# Nanobody recognition of the copper chaperone CopZ

The target is the copper chaperone CopZ from Thermoflavifilum.

Target sequence: MQVKMFEVKGMHCEGCVQNVRKALQALPGVIDVQVSLTPPQAIISMEDDLAFSRLQEAVSQSGHYTLSEIKEQTEAKPVEKPSFFKKWFTHKKSCCQ

Starting nanobody (numbered sequentially, like the target): QVQLQESGGGLVQAGGSLRLSCAASGNFRILINMGWYRQAPGKERELVASIRVFGGTYYADSVKGRFTISRDNAKNTVYLQMNSLKPEDTAVYYCAADDNFRRPEPATREEEYDYWGQGTQVTVSS

Predicted starting complex, target first:
């Protein structure tokens, strides 16, 4: 088993997150997928022999998404906690196919 | 759900070393944050160290330079190397974990951890 993290270009809303998650989770050899929008990243656990090209192909079939592997980081930076924010149109799915 | 099992505790003399291990089982979800808490008799449980799935670490000031947290993601296991142990390090040590990817920094608040081990006793004698 291997665990890798990717930047995911092309995600702009929660609908995109769901599309990417579902596409990767459906791929044989993928064990678990977690996807975030902010920052736009995915973390994938998978069988050792699963090639990157299969991952990229899966997300490309679900939309205009591009994966780039993120190298390991050993330093954590403080993250500003977002203040409470009210979104007035977040329930529309308009950013991905 | 996730089950956490600590090991490696015991009795050691001051200045000695111990290595704690915590293995996660029963869940295929990636554990994003793993960490170690400790509780001495009569005290509140406190964070010792935490680590994100790809490195980002936090250490309590009282253990910086003496303790090292690490993890093996393929084994879903977190380690705590404890060097230069002091009697003040005597406590029950608890492994903790969560699977929330949306937090970009190491989890440092007790309520952020959903899964907890049963604890392992570390006793440092003078």
């Amino acid at each position: 088993m291997q665990v890798k993290m990717f930047e995911v270009k092309g995600m702009h809303c929660e609908g995109c997150v769901q599309n990417v998650r579902k596409a990767l989770q459906a791929l044989p050899g993928v064990i678990d997928v977690q996807v975030s929008l902010t920052p736009p990243q995915a973390i994938i656990s998978m069988e050792d022999d699963l090639a990157f090209s299969r991952l990229q192909e899966a997300v490309s079939q679900s939309g205009h998404y591009t994966l780039s592997e993120i190298k390991e980081q050993t330093e954590a930076k403080p993250v500003e906690k977002p203040s409470f924010f009210k979104k007035w149109f977040t329930h529309k799915k308009s950013c991905c196919q | 759900q996730v089950q956490l099992q600590e090991s490696g505790g015991g009795l050691v003399q001051a200045g000695g070393s111990l290595r704690l291990s915590c293995a996660a089982s029963g869940n295929f979800r990636i554990l994003i944050n793993m960490g170690w808490y400790r509780q001495a008799p009569g005290k509140e449980r406190e964070l010792v160290a935490s680590i994100r799935v790809f490195g980002g670490t936090y250490y309590a000031d009282s253990v910086k330079g003496r303790f090292t947290i690490s993890r093996d993601n393929a084994k879903n296991t977190v380690y705590l190397q404890m060097n230069s142990l002091k009697p003040e390090d005597t406590a029950v040590y608890y492994c903790a974990a969560d699977d929330n990817f949306r937090r970009p920094e190491p989890a440092t608040r007790e309520e952020e951890y959903d899964y907890w081990g049963q604890g392992t006793q570390v006793t440092v004698s003078s």

All structures and binding changes described here are computed predictions, not experimental observations.

## Round 1: T57L

For T57L, the model expects binding to rise. The binder's Thr57, in CDR2, only grazes target Ala76, and the more hydrophobic leucine makes no lasting contact, so the contacts leave the gain unexplained. This variant becomes the parent, the best design so far, on which further mutations are made.

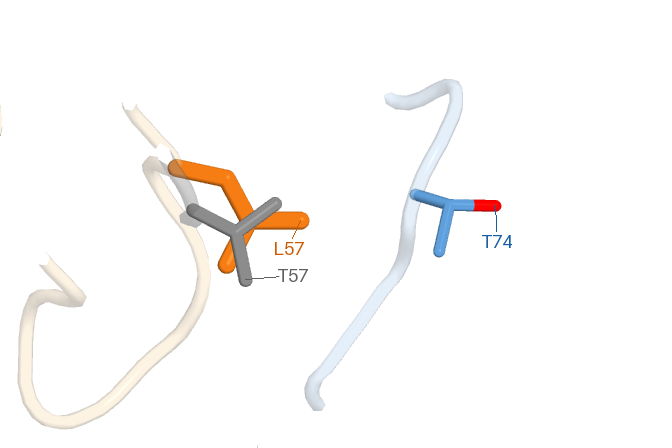
T57L near target Thr74, with the old side chain gray, the new one orange and target residues blue. Here and below, any dashes link polar atoms that lie close in one sampled model; some don't hold up in repeat predictions, and the text doesn't count them.

## Round 2: R29G/R52G/F54Y/P104Q

The R29G/R52G/F54Y/P104Q variant is predicted to bind far more loosely than the parent, and has no reliable pose. In the parent, Arg29 lies against target Asp32, and Phe54 covers target Val3, Lys4, Met5, Ile43 and Glu72; Arg52 and Pro104 touch little or nothing. Stripping away the Arg29 side chain or adding a hydroxyl at that largely nonpolar patch could each be costly.

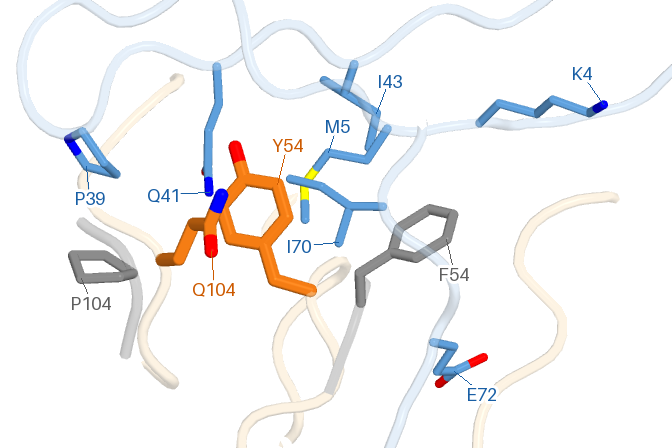
F54Y and P104Q overlaid on the parent's pose, with target Met5, Pro39, Ile43 and Glu72.

## Round 3: I30Y/I32T/R52Y/F101W

Engineered into the parent, I30Y/I32T/R52Y/F101W greatly loosens predicted binding. The binder's Ile30 had hydrogen bonded through its backbone to target Asp32 and Gln34, with Ile32 also against Gln34. Phe101, in CDR3, had spread across target Met5, Gln34 to Ser36 and Gln41 to Ile43. Larger rings at 30 and 101 may crowd these strands, but no dependable pose confirms it.

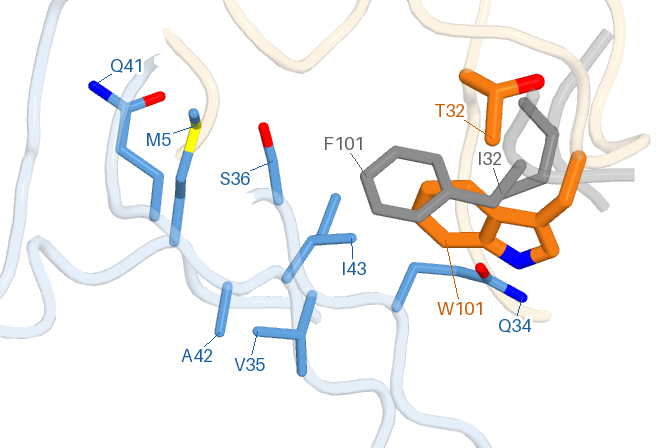
F101W and I32T beside target Met5, Gln34, Ser36 and Ile43.

## Round 4: R103P

With R103P in place, the binder is expected to underperform the parent, and its placement becomes uncertain. Its Arg103 has no stable target contact to lose. Proline restricts the backbone, so it may disturb the CDR3 loop that presents Phe101.

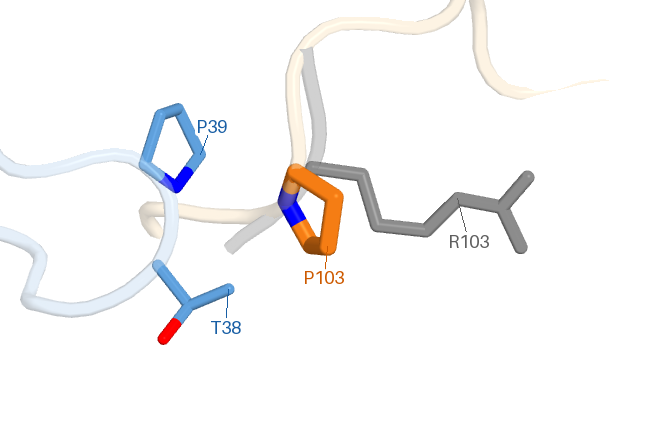
R103P overlaid on the parent's pose, near target Thr38 and Pro39.

## Round 5: I30L/I32L

Set against the parent, I30L/I32L is computed to be far worse, with no convincing pose. In CDR1, Ile30 had rested on target Asp32 and Ile43 to Ser45, and Ile32 on target Gln34. Leucine is just as hydrophobic but branches farther from the backbone, suggesting that shape matters at one or both sites.

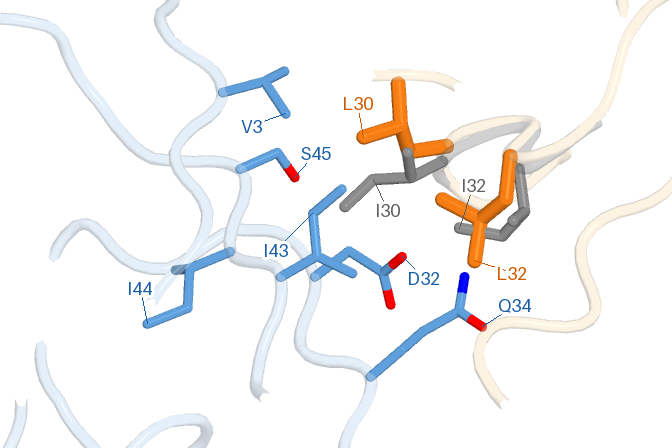
I30L and I32L overlaid on the parent's pose, with target Asp32, Gln34, Ile43 and Ser45.

## Round 6: I30V/F54L/D99Y/R103P

The I30V/F54L/D99Y/R103P change is predicted to help binding greatly, and gives the new parent. The pose shifts. The binder's Val30 keeps only the backbone hydrogen bond to target Gln34, Leu54 settles on target Met5 and Ile70, and Tyr99, like the aspartate before it, brushes Gln34. Arg29 gains target Gln34, Phe101 trades Met5 for Pro39, and Val53 and Asn73 lose their packing.

Smaller side chains at 30 and 54 may permit a better seating, though no mutation can be credited alone. Pro103, unfavorable by itself in round 4, is carried along without a steady contact.

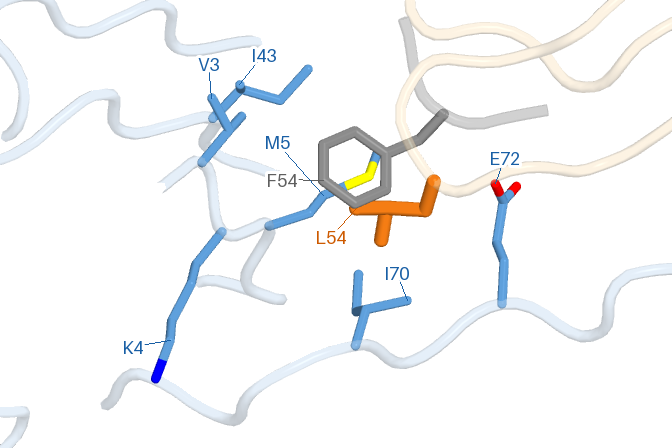
F54L with target Val3, Met5, Ile43, Ile70 and Glu72.

## Round 7: R29K/L54F/Y99A/F101Y

For R29K/L54F/Y99A/F101Y, the model expects binding to fall sharply and finds no trustworthy pose. The mutations alter Arg29, which forms a salt bridge with target Asp32, along with Leu54 on target Met5, Tyr99 near Gln34 and Phe101 on the strands. Any of them could contribute.

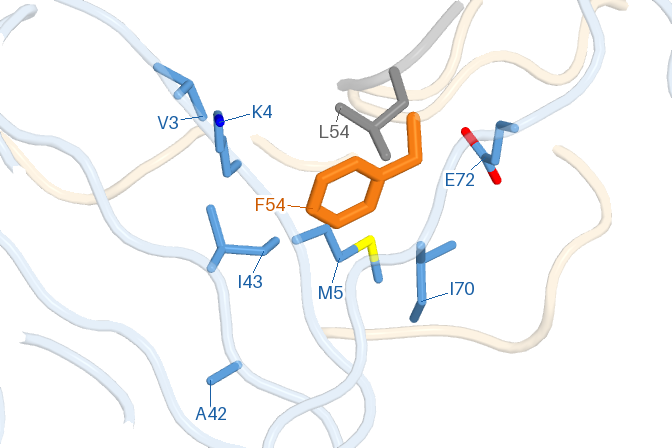
L54F overlaid on the parent's pose, with target Met5, Ile43, Ile70 and Glu72.

## Round 8: F101Y

The F101Y variant is predicted to be far looser than the parent, with its pose unresolved. The binder's Phe101 had packed against target Gln34 to Ser36, Pro39 and Gln41 to Ile43. Tyrosine adds only a hydroxyl, which presumably lacks room or a hydrogen-bonding partner there. This mutation could by itself account for round 7.

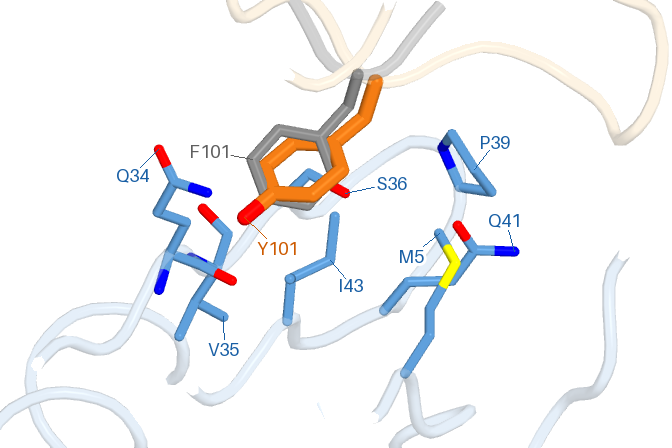
F101Y among target Gln34, Ser36, Pro39, Gln41 and Ile43.

## Round 9: R52N/V53A/G56R/Y99D

Introduced into the parent, R52N/V53A/G56R/Y99D weakens predicted binding severely and leaves no clear pose. None of these binder positions had more than a glancing contact, so the cause is unclear. Returning aspartate to 99 removes the ring near target Gln34, while the other mutations may reshape CDR2.

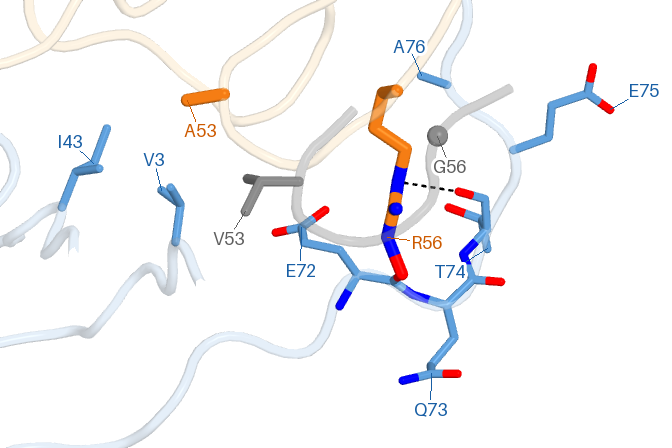
G56R and V53A with target Val3, Ile43 and Glu72 to Ala76.

## Round 10: G56K/E105N

With G56K/E105N in place, the binder is predicted to outbind the parent, and replaces it. Gly56 had skimmed target Gln73 and Thr74; Lys56 now just reaches Glu72 and Glu75. Position 105 has no steady contact before or after. Framework Asn73 regains target Val3, Arg102 picks up Pro39, and Leu54 leaves Ile70.

Both mutations make the binder more positive, which plausibly suits the target's acidic loop, although their effects cannot be separated. In this new parent, Arg52 forms a salt bridge with target Glu72.

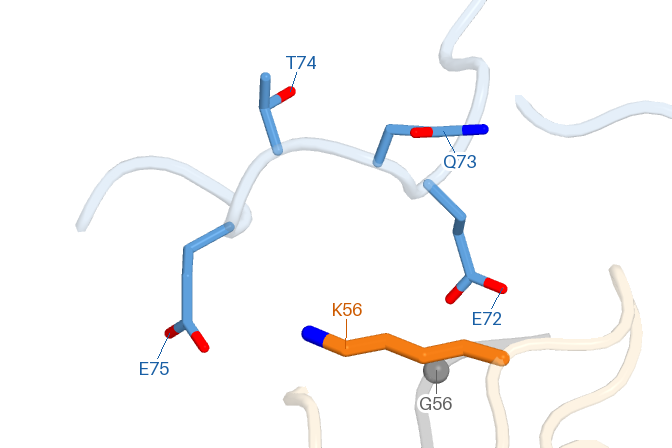
G56K beside target Glu72, Gln73, Thr74 and Glu75.

## Round 11: F28D/R29K/L54S/F101W

Compared with the parent, F28D/R29K/L54S/F101W is computed to bind far worse. Binder positions 28 and 29 both lose target Asp32: aspartate brings a like charge, and lysine fails to keep the salt bridge. Ser54 adds a hydrogen bond to target Glu72, Trp101 reaches Met5 and Val53 gains Ile43, but Tyr99 and Arg102 lose their packing on Gln34 and Pro39. The new contacts evidently do not compensate.

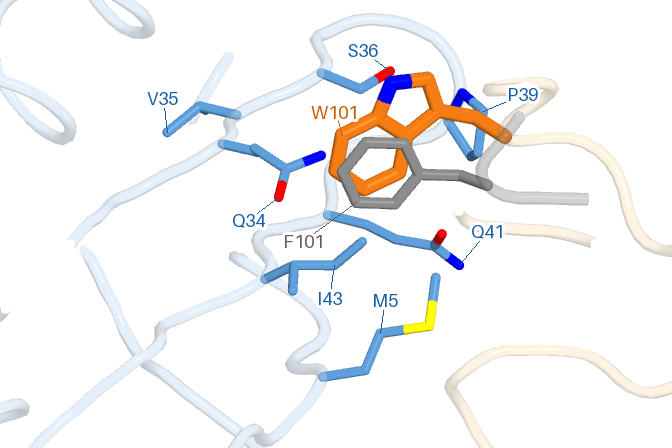
F101W with target Met5, Gln34, Pro39 and Ile43.

## Round 12: V30T

The V30T change is predicted to hurt binding. The binder's backbone hydrogen bond to target Gln34 survives, so the contacts offer no explanation. Threonine has nearly the shape of valine with a hydroxyl replacing a methyl, which hints that a nonpolar side chain is preferred.

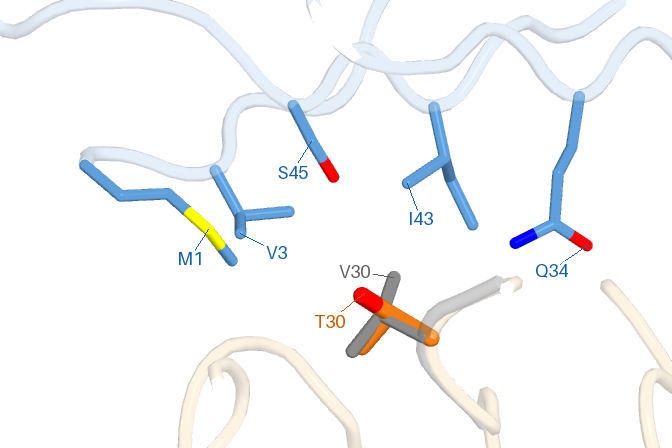
V30T near target Met1, Val3, Gln34, Ile43 and Ser45.

## Round 13: R29H/R52K/L54N/F101R

For R29H/R52K/L54N/F101R, the model expects binding to drop steeply, and cannot place the binder with confidence. Both arginines that pair with target Asp32 and Glu72 are replaced, and Leu54, on target Met5, turns polar. Arginine at 101 also brings a charge to the uncharged site that held the phenyl ring. Each is a plausible liability.

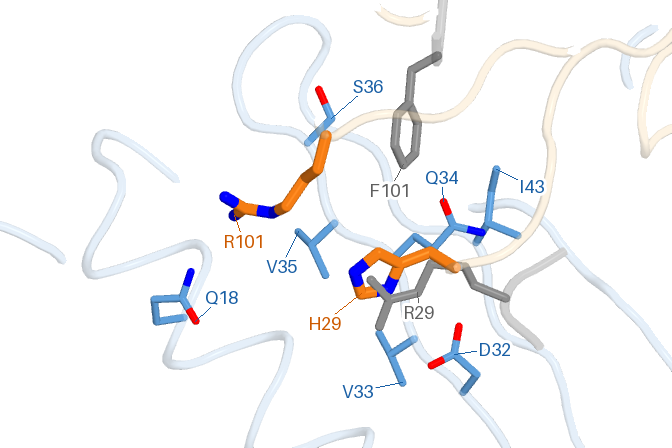
F101R and R29H overlaid on the parent's pose, with target Asp32, Gln34, Ser36 and Ile43.

## Round 14: Y99S

The Y99S variant is predicted to bind far more weakly than the parent. The binder's Tyr99 by now packs against target Gln34, which the short serine hardly reaches. CDR1 also rearranges: Arg29 gives up its salt bridge with target Asp32 and hydrogen bonds to Gln34, while Val30 gains a backbone bond to Asp32. The ring may therefore help hold neighboring contacts in position.

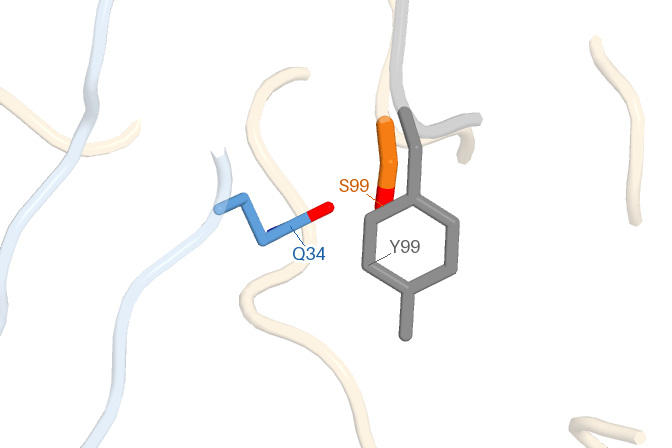
Y99S beside target Gln34.

## Round 15: L54I/F101W

Built into the parent, L54I/F101W loosens predicted binding. The binder's Ile54 keeps target Met5 but loses Glu72, while Trp101 adds Met5 to the contacts phenylalanine made. As in round 11, Tyr99 and Arg102 lose their packing on target Gln34 and Pro39. The larger ring may displace its CDR3 neighbors, though tryptophan is never tested alone.

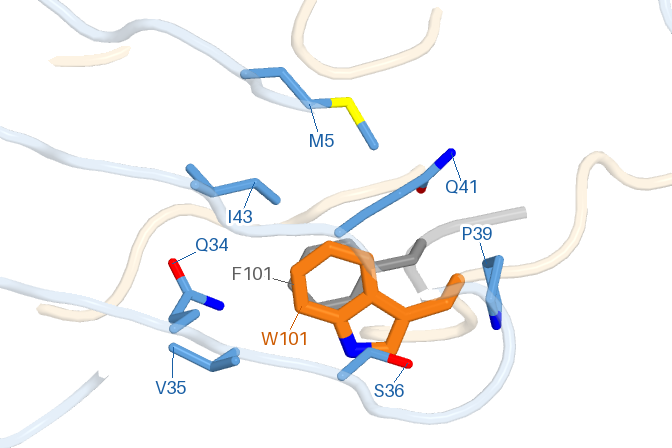
F101W with target Met5, Gln34, Ser36, Pro39 and Ile43.

## Round 16: G55N

With G55N in place, the binder is expected to roughly match the parent, which is retained. Gly55 only brushes target Glu72, and Asn55 only brushes Thr74. This CDR2 position seems peripheral enough to accept a small polar side chain.

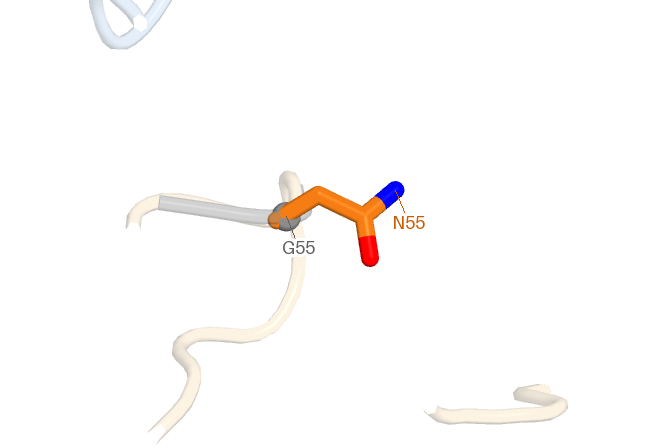
G55N, with no target residue close enough to be drawn.

## Round 17: R29K/V53K/L54F/F101Y

Relative to the parent, R29K/V53K/L54F/F101Y is computed to be far worse, and no credible pose emerges. Tyr101 was already highly unfavorable alone in round 8. In addition, the binder's Arg29 and Leu54 are replaced, and Lys53 may bring a charge near target Val3 and Ile43.

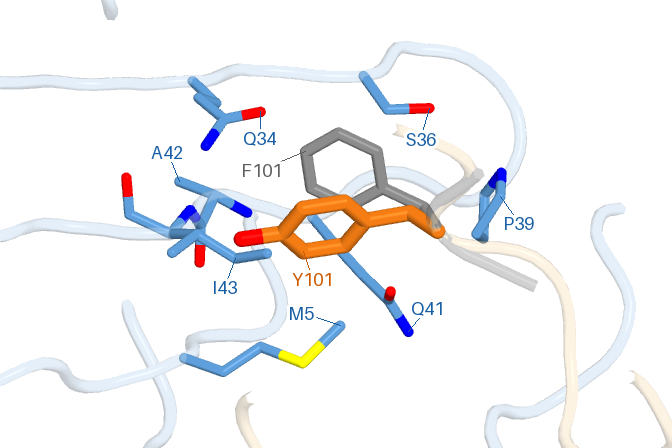
F101Y overlaid on the parent's pose, with target Gln34, Ser36, Pro39 and Ile43.

## What CopZ wants from a binder

The best design is the round 10 variant, which carries I30V/F54L/G56K/T57L/D99Y/R103P/E105N. It has a confidently modelled interface and is predicted to bind far better than the starting nanobody.

Final sequence: QVQLQESGGGLVQAGGSLRLSCAASGNFRVLINMGWYRQAPGKERELVASIRVLGKLYYADSVKGRFTISRDNAKNTVYLQMNSLKPEDTAVYYCAADYNFRPPNPATREEEYDYWGQGTQVTVSS

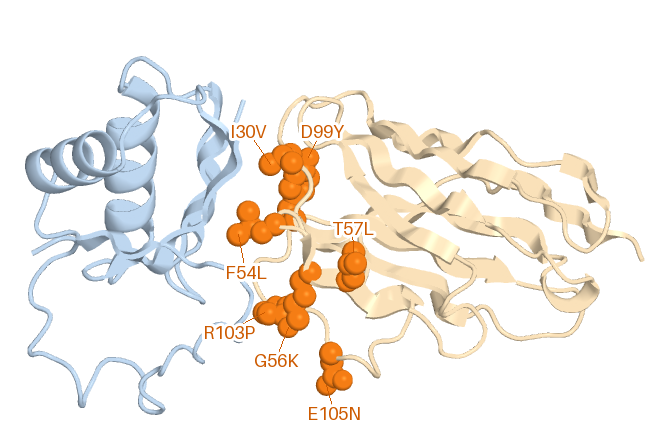
The final complex, with the target pale blue, the binder pale orange and side chains that differ from the start as orange spheres.

The predictions favor an interface centered on the binder's Phe101, lying across target Gln34 to Ser36, Pro39 and Gln41 to Ile43. Target Gln34 also takes a backbone hydrogen bond from nonpolar Val30 and packs against the ring of Tyr99. Other binder contacts surround this core: Phe28 on target Asp32, Ile32 on Ile43, Leu54 on Met5, Asn73 on Val3 and Arg102 on Pro39.

At the edges, the favored design meets acidic residues with positive charge. The binder's Arg29 pairs with target Asp32 and Arg52 with Glu72, while Lys56 sits near Glu72 and Glu75. These choices, like Leu54, rest only on combined mutations.

The clearest things to avoid, according to the predictions, are a hydroxyl on the ring at 101, serine in place of the ring at 99, and threonine at 30. Tryptophan at 101 and leucines at 30 and 32 are disfavored in the combinations tried. Even conservative substitutions can be costly on these strands, and additional contacts do not guarantee tighter predicted binding.